# Shaping a minibinder against precorrin-2 dehydrogenase

A phenylalanine in a loop marks this site on precorrin-2 dehydrogenase from Paenibacillus, amid leucines, valines and a proline. The binder has 77 residues. Every structure and binding verdict here comes from computation, not experiment.

Target: MVIGGGQVAERKIRGLLEVQAQVIAISPFFTPQIEKWIEEAVIEGHRREYVYGDLTADTTLVFAATAKTEVNESIGLDARKLGLLVNVAHASELSNFVNPSTMRRGKLIVAVSTSGASPEVAKRITSELEEQYGDEYEVYLDVLHRLRLMVQERVLDASQRRQLMKRMLHTDWLDQIRRGTTTPWLTEAYLHAWIDEQMVAIEHDSGLRER

Starting binder: GDDEPDENGIRRREFVMSIGGYRVIAVAFYRIDDDGLPRMNLFIDVLPPINPDDEFDPDKVPNIVMLAYARAYKALQ

Predicted complex (target, then binder):
């Protein structure tokens, strides 16, 4: 549930719709984009002020995103009384759920939350993680993703697929990227050969049990 | 089904969810406080899109994780 109809509410609704969430919006006024979503029945909209009974047992997550601080505080208290997760815009002390601080390295996404205790600590931790998990992770995870797809196409047995993915974690490929000494394992041909080699090792281990 | 609590009173529960066209596996380690609310750590894995024609979109993951957390929190009450 999103309570509010301004630009903050619009950004929250847009993100929720991208992941196919069911959205109910409550506000006396909405941006033109939110009005369009209501008219197209993309979201359920109520053009009125929030009241206590609007939060129900069917509510999963609440965003208090009105322009009035006192209204947002009331929504936060109401949600807590009902055991609901709530994010109060610009009031982390009233929230029991906040948007996490995030970092990204291609496919790697790290989200840090202090549950409203200190957004500044969450940002500090995120900055420290950005130093520890550098741009090498973008290349590394792209290669791992390609390898996973190849394994899924070539290997029918789920147990063997799990063993291959475990064996991949014991490679020094990430360290090679950090040192700048990479190239052969970035190719599909190398990855196919690597799979062949590991499958031989896995079959040797299984052969010992079958003898 | 819920696992029995460990020696510290911590329970384990696994969730399989569909969120935003993605399969999500989540494992909660939790206890219920005196108010009946879960205090939990949730480990989340976002699997490839359910429709094999869709590409994995990492930009959706923060919202998928947020919704998975909220659903687990509700389900443990």
């Amino acid at each position: 549930m999103v309570i509010g109809g301004g630009q903050v509410a619009e950004r929250k609704i847009r993100g929720l719709l991208e992941v196919q969430a069911q959205v109910i919006a409550i506000s006396p006024f909405f941006t033109p984009q939110i009005e369009k979503w209501i008219e197209e029945a993309v979201i359920e909209g109520h053009r009125r002020e929030y009241v206590y009974g609007d939060l129900t047992a069917d509510t999963t997550l609440v965003f208090a995103a009105t322009a009035k601080t006192e209204v947002n505080e009331s929504i936060g208290l109401d949600a807590r009384k009902l055991g609901l997760l709530v994010n109060v815009a610009h009031a982390s002390e009233l929230s029991n759920f906040v948007n996490p601080s995030t970092m990204r390295r291609g496919k790697l996404i790290v989200a840090v939350s202090t549950s409203g205790a200190s957004p500044e600590v969450a940002k500090r931790i995120t900055s420290e993680l950005e130093e520890q998990y550098g741009d090498e992770y973008e290349v590394y995870l792209d290669v791992l993703h390609r390898l996973r797809l190849m394994v899924q196409e070539r290997v029918l047995d789920a147990s063997q697929r799990r063993q291959l993915m475990k064996r991949m974690l014991h490679t020094d490929w990430l360290d090679q990227i950090r040192r700048g000494t990479t190239t052969p394992w970035l190719t599909e041909a190398y990855l196919h050969a690597w799979i062949d080699e590991q499958m031989v090792a896995i079959e040797h281990d299984s052969g010992l049990r079958e003898r | 089904g819920d696992d029995e609590p460990d020696e510290n009173g911590i329970r384990r529960r696994e969730f399989v969810m569909s969120i935003g066209g993605y399969r999500v596996i989540a494992v909660a380690f939790y206890r219920i406080d005196d108010d009946g609310l879960p205090r939990m750590n949730l480990f989340i894995d976002v699997l490839p899109p359910i429709n094999p024609d869709d590409e994995f979109d990492p930009d959706k993951v923060p919202n998928i994780v947020m919704l998975a957390y909220a659903r687990a929190y509700k389900a443990l009450q």

Each candidate is made from the running best and compared with it.

## The binder's third strand and its helix

Q: Is Phe43 to Leu an upgrade?

A: No, more of a predicted sidegrade, and the starting design stays. Neither residue holds a steady target contact from this position in the third strand.

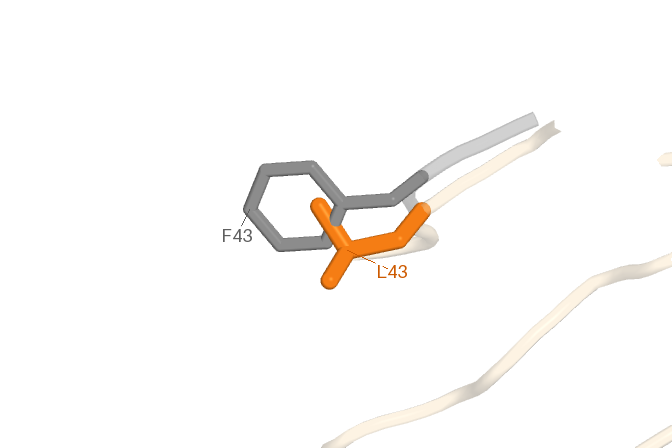
Phe43 to Leu, with the old side chain gray and the new orange; target residues, blue in these close-ups, are too distant to appear. Only one of the repeated predictions is pictured each time, with dashes for its possible hydrogen bonds; the text counts only contacts that most of the models share.

Q: How does Asp45 to Leu look for binding?

A: Unremarkable, with predicted binding about unchanged, so it is dropped. Asp45, in the same strand, has no steady contact, and the candidate's pose is too uncertain to interpret.

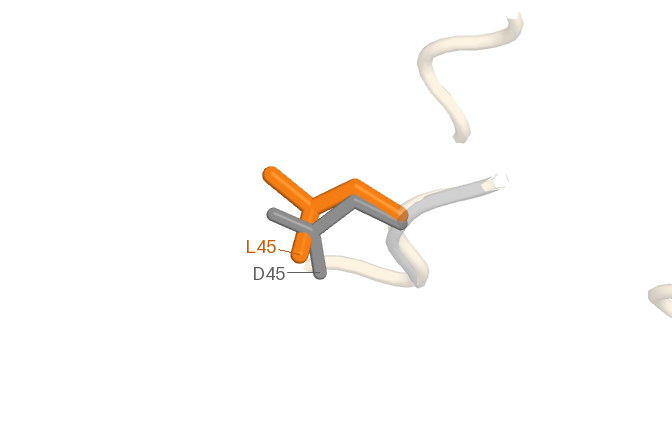
Asp45 to Leu, laid onto the earlier pose, with no target residue nearby.

Q: Is Tyr69 to Trp something I'd regret ordering?

A: Not really; predicted binding barely moves, and the running best stands. Tyr69, on the binder's helix, rests against target Leu85. The tryptophan candidate cannot be placed reliably.

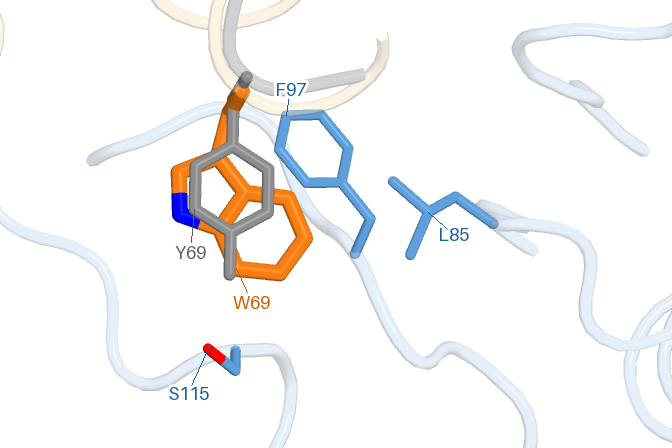
Tyr69 to Trp beside target Leu85, Phe97 and Ser115.

Q: Are Asp45 to Leu, Leu47 to Ile and Pro48 to Glu together bad news?

A: No, they are very good news for predicted binding, and this becomes the running best. None of these positions held a steady contact before. Now the pose shifts: Leu45 and Ile47 pack against target Ile109 and form backbone hydrogen bonds with Ile109 and Lys107, respectively, while Glu48 makes a salt bridge to Lys107.

Binder Asn41 and Phe43 also gain backbone bonds to target Ser113 and Ala111, so the two proteins pair strand to strand. Removing a charge beside Ile109 and a proline from the strand plausibly helps, but the gain belongs to the trio.

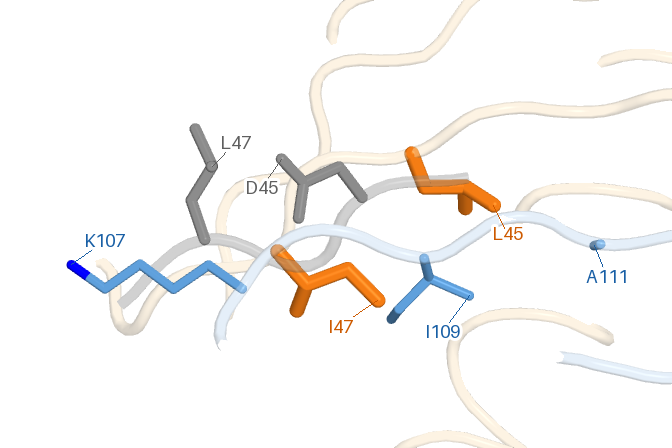
Asp45 to Leu and Leu47 to Ile by target Lys107, Ile109 and Ala111, with the old binder laid onto the new pose.

Q: On this background, does Phe43 to Leu make the binder stick better?

A: Yes, predicted binding improves, and Leu43 is carried forward. Both residues make the same backbone bond to target Ala111, while binder Val65 loses touch with Ile109 and binder Lys74 loses its bond to Asp58. The contacts do not explain the gain.

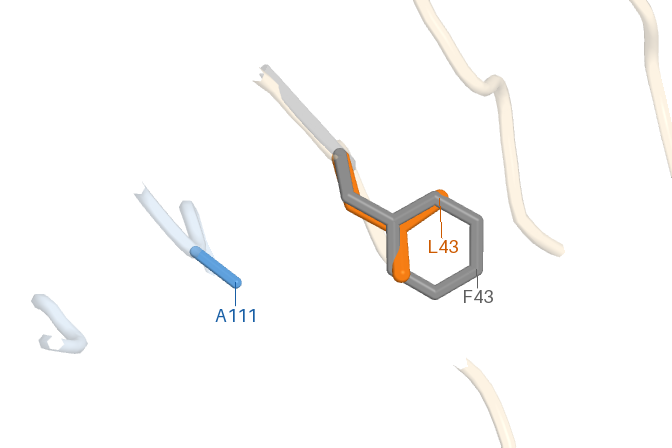
Phe43 to Leu opposite target Ala111.

## The helix face and neighbouring loop

Q: Is the combination of Gly20 to Lys, Pro58 to Ile and Val65 to Ala an upgrade?

A: No, a steep predicted downgrade, and it is discarded. The loop glycine's backbone bond to target Val19 gives way to lysine packing on Glu18, Val19 and Gln20. On the helix, Ile58 meets target Arg104 more fully than proline did, but Ala65 keeps only Pro100, losing Thr102. Binder Asn41 also lets go of Ser113. No single mutation can be blamed.

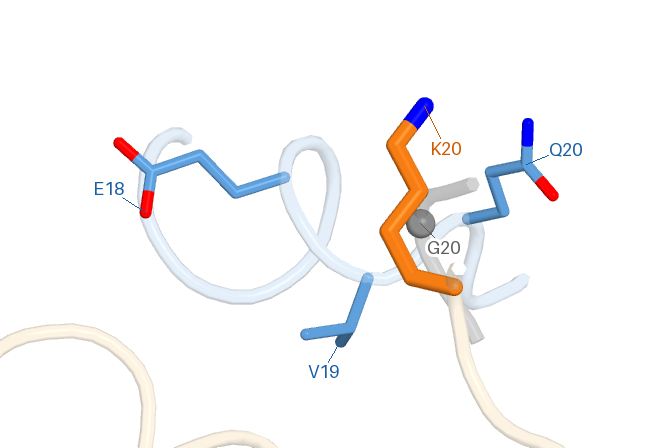
Gly20 to Lys beside target Glu18, Val19 and Gln20.

Q: How does Tyr69 to Glu look?

A: Poor; predicted binding deteriorates sharply, so tyrosine stays. Its ring lies against target Leu85, Phe97, Pro100 and Ser113. Glutamate still hydrogen-bonds to Ser113 but packs only on Phe97. A charge probably substitutes badly for a ring in this largely nonpolar hollow.

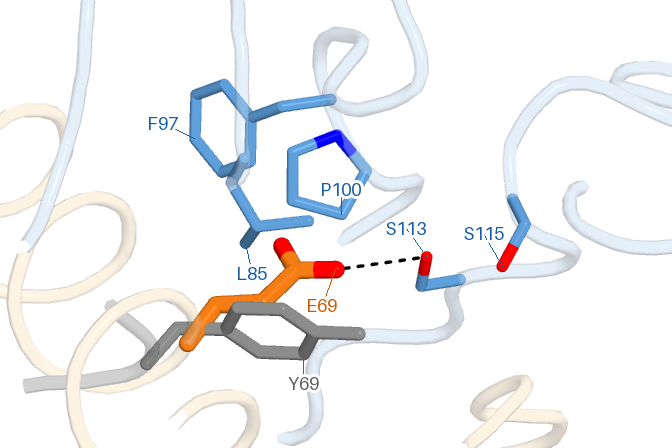
Tyr69 to Glu among target Leu85, Phe97, Pro100, Ser113 and Ser115.

Q: Would I regret ordering Ile19 to Lys, Ile64 to Asp and Ala70 to Lys together?

A: Probably; predicted binding gets much worse, and none is kept. Position 19, in the first strand, loses its faint contact with target Val19. On the helix, Asp64 gives up packing on Val19 and merely grazes Ala21, while Lys70 trades alanine's contact with target Leu61 for Thr60, Leu85 and a bond to Thr59's backbone. The pose shifts, perhaps because charges suit these nonpolar contacts poorly.

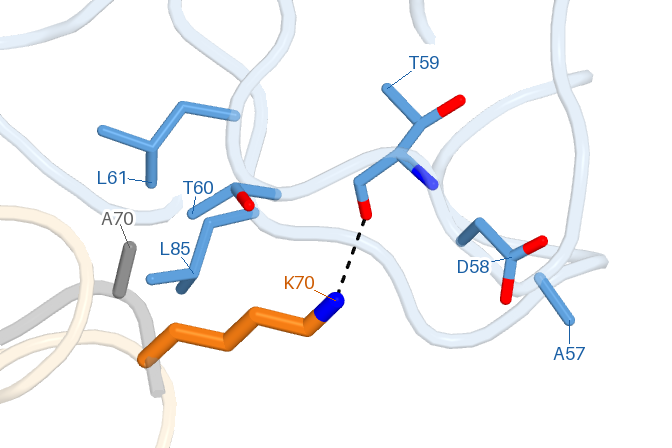
Ala70 to Lys near target residues Ala57 through Leu61 and Leu85.

## Along the strand and around the rim

Q: May I ask whether Leu42 to Ile is bad news?

A: It is predicted to be neither good nor bad, and leucine stays. Leucine brushes target Val110, Ala111 and Val112, and isoleucine brushes the first two, so little seems at stake.

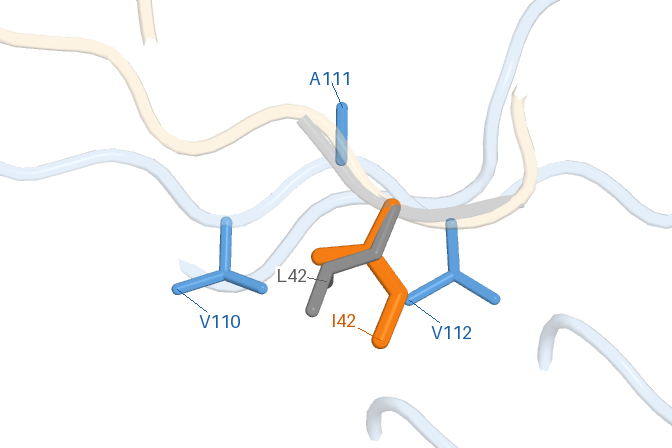
Leu42 to Ile beside target Val110, Ala111 and Val112.

Q: Does Asn41 to Ile make the binder stick better?

A: No, predicted binding is far worse, so asparagine remains. Asn41 pairs backbone to backbone with target Ser113 and adds a further hydrogen bond to that backbone. Isoleucine loses these bonds and hardly reaches the serine. A polar side chain appears to fasten this end of the strand.

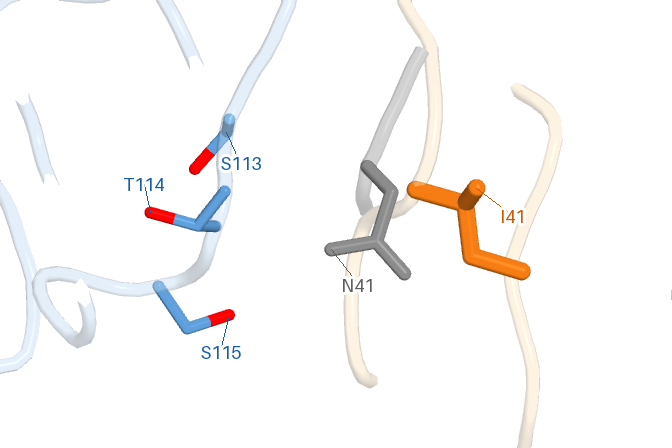
Asn41 to Ile near target Ser113, Thr114 and Ser115.

Q: Is Lys60 to His an upgrade?

A: No, a predicted sidegrade, and it is left behind. Both helix residues only skim target Glu18 and Val19, suggesting a tolerant rim position.

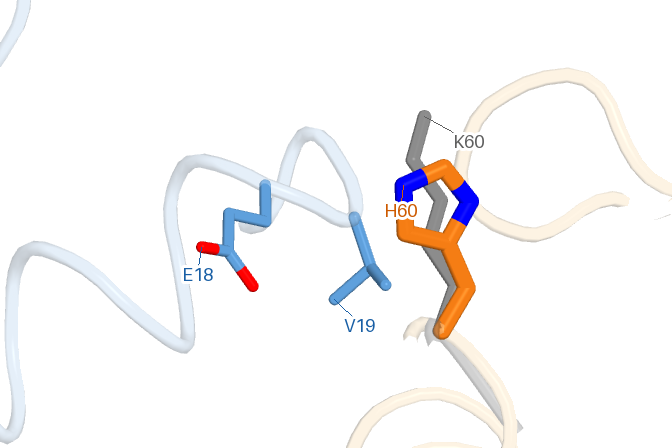
Lys60 to His beside target Glu18 and Val19.

Q: How do Arg39 to Met, Ile44 to Val and Val65 to Ile look together?

A: Poor; predicted binding falls a long way, and the set is dropped. In the strand, Met39 loses arginine's light touch on target Ser115, and Val44 grazes Ile109 and Val110 instead of Leu108 and Ile109. Ile65 keeps target Pro100 but swaps Thr102 for Ala111. The strand's bonds to Ser113 and Ala111 vanish, which may explain the loss without identifying a culprit.

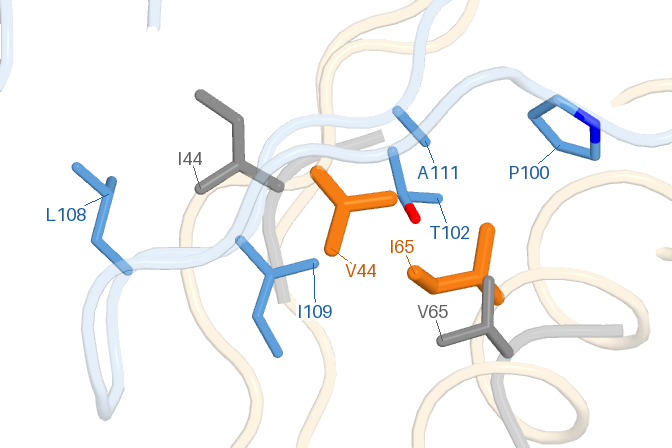
Val65 to Ile and Ile44 to Val near target Pro100, Thr102, Leu108, Ile109 and Ala111.

## Where helix and strand meet the target

Q: Is Tyr69 to Val something I'd regret ordering?

A: Probably; predicted binding gets much worse, and valine is not kept. It retains target Phe97 and Pro100 but loses Leu85 and Ser113. The strand also slips by a residue, with binder Leu42 replacing Leu43 opposite Ala111. Being nonpolar seems insufficient here without bulk.

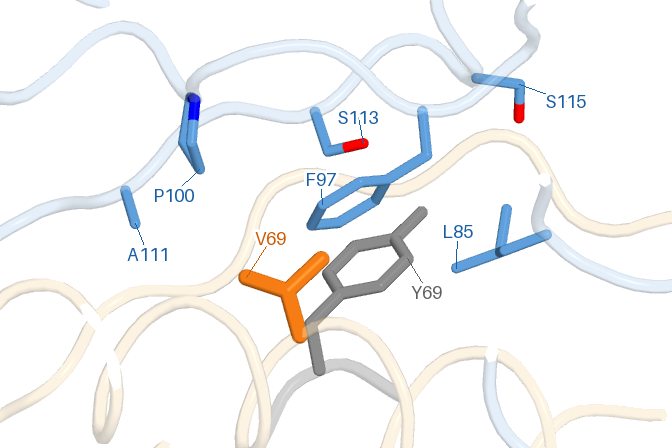
Tyr69 to Val among target Leu85, Phe97, Pro100, Ala111, Ser113 and Ser115.

Q: Is Arg71 to Glu bad news?

A: Neither good nor bad, by prediction, so arginine stays. It scarcely meets target Thr60, whereas glutamate packs there and forms a hydrogen bond. Neighbouring binder Lys74 switches a bond from Thr59 to Asp58. The new contacts bring no clear benefit.

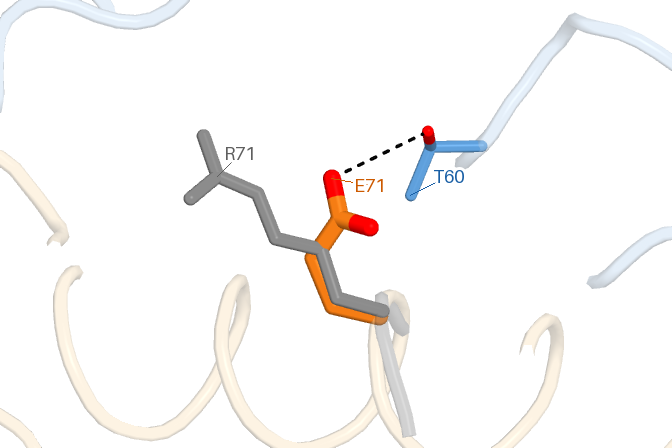
Arg71 to Glu beside target Thr60.

Q: Does returning Leu45 to Asp make the binder stick better?

A: No, it makes predicted binding far worse, and leucine stays. Aspartate loses both the packing and the backbone bond with target Ile109. The pose shifts, and the bonds to Ala111 and Ser113 go too. Leu45 therefore appears necessary for this pairing, although alone it did not improve the starting design.

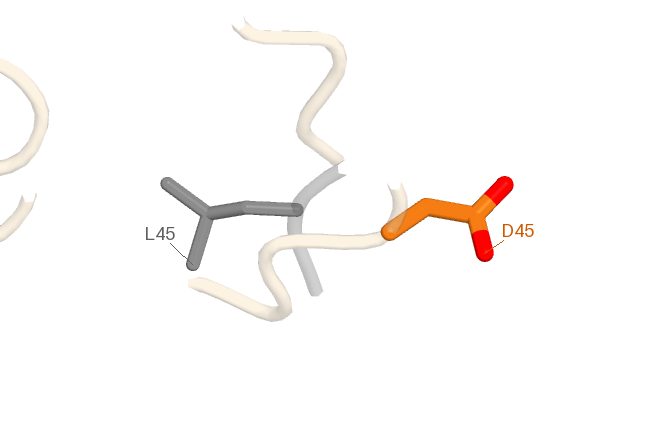
Leu45 to Asp, with the old binder laid onto the new pose and no target residue nearby.

Q: On the present running best, is Tyr69 to Trp an upgrade?

A: Yes, a predicted upgrade, and it becomes the running best. Tryptophan gives up target Leu85 and the hydrogen bond to Ser113, but still packs on Phe97, Pro100 and Ser113 and adds Ala111 and Val112. Binder Val65 regains Ile109. The larger ring probably fills the hollow better, a benefit unseen before the strand paired.

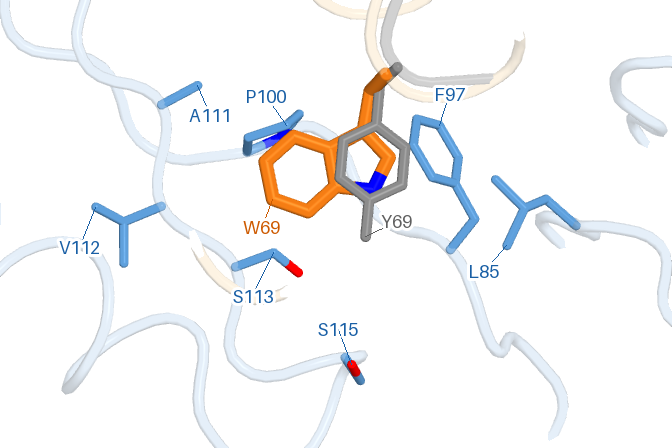
Tyr69 to Trp among target Leu85, Phe97, Pro100, Ala111, Val112, Ser113 and Ser115.

## The outer side and end of the helix

Q: How does Leu67 to Phe look?

A: Unremarkable, with predicted binding about unchanged, so leucine stays. Phenylalanine adds target Val19 to the existing Ala21 contact, but binder Asn63 loses Gly15 and Val19, and binder Met66 loses Leu16. Gains and losses may cancel.

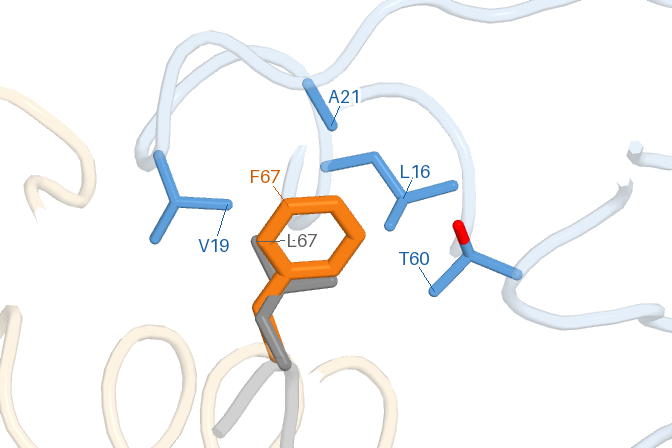
Leu67 to Phe near target Leu16, Val19, Ala21 and Thr60.

Q: Would I regret ordering Gln77 to Asn?

A: Not really; predicted binding holds level, and glutamine stays. Either amide at the binder's tail bonds to the backbone of target Gly83.

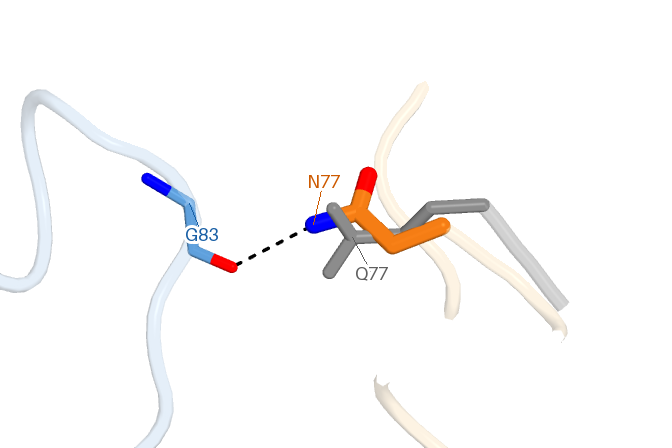
Gln77 to Asn beside target Gly83.

## What this target wants

The overall best carries Phe43 to Leu, Asp45 to Leu, Leu47 to Ile, Pro48 to Glu and Tyr69 to Trp. It is predicted to bind far better than the start, with a confidently modelled interface.

Final binder: GDDEPDENGIRRREFVMSIGGYRVIAVAFYRIDDDGLPRMNLLILVIEPINPDDEFDPDKVPNIVMLAWARAYKALQ

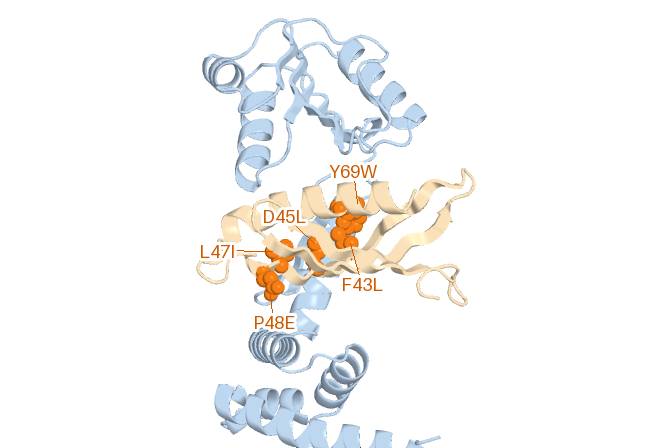
The final complex, target pale blue and binder pale orange, with side chains that differ from the start as orange spheres.

The predictions favor a strand whose positions 41, 43, 45 and 47 pair with target Ser113, Ala111, Ile109 and Lys107. They prefer asparagine at 41, leucine over phenylalanine at 43, and a nonpolar leucine at 45. Ile47 and Glu48 fit alongside, though neither was tested alone.

On the helix they favor a large aromatic at 69, ideally tryptophan, against target Phe97 and Pro100. Binder Val61, Val65, Met66, Ala70 and Tyr73 supply the surrounding packing, while Gly20, Asn63, Lys74 and Gln77 bond to the target's backbone. Positions 42, 60, 67, 71 and 77 tolerate the substitutions tried.

The predictions argue against aspartate at 45, isoleucine at 41, a small or charged residue at 69, and combinations that add charges to the nonpolar face or loosen the strand pairing.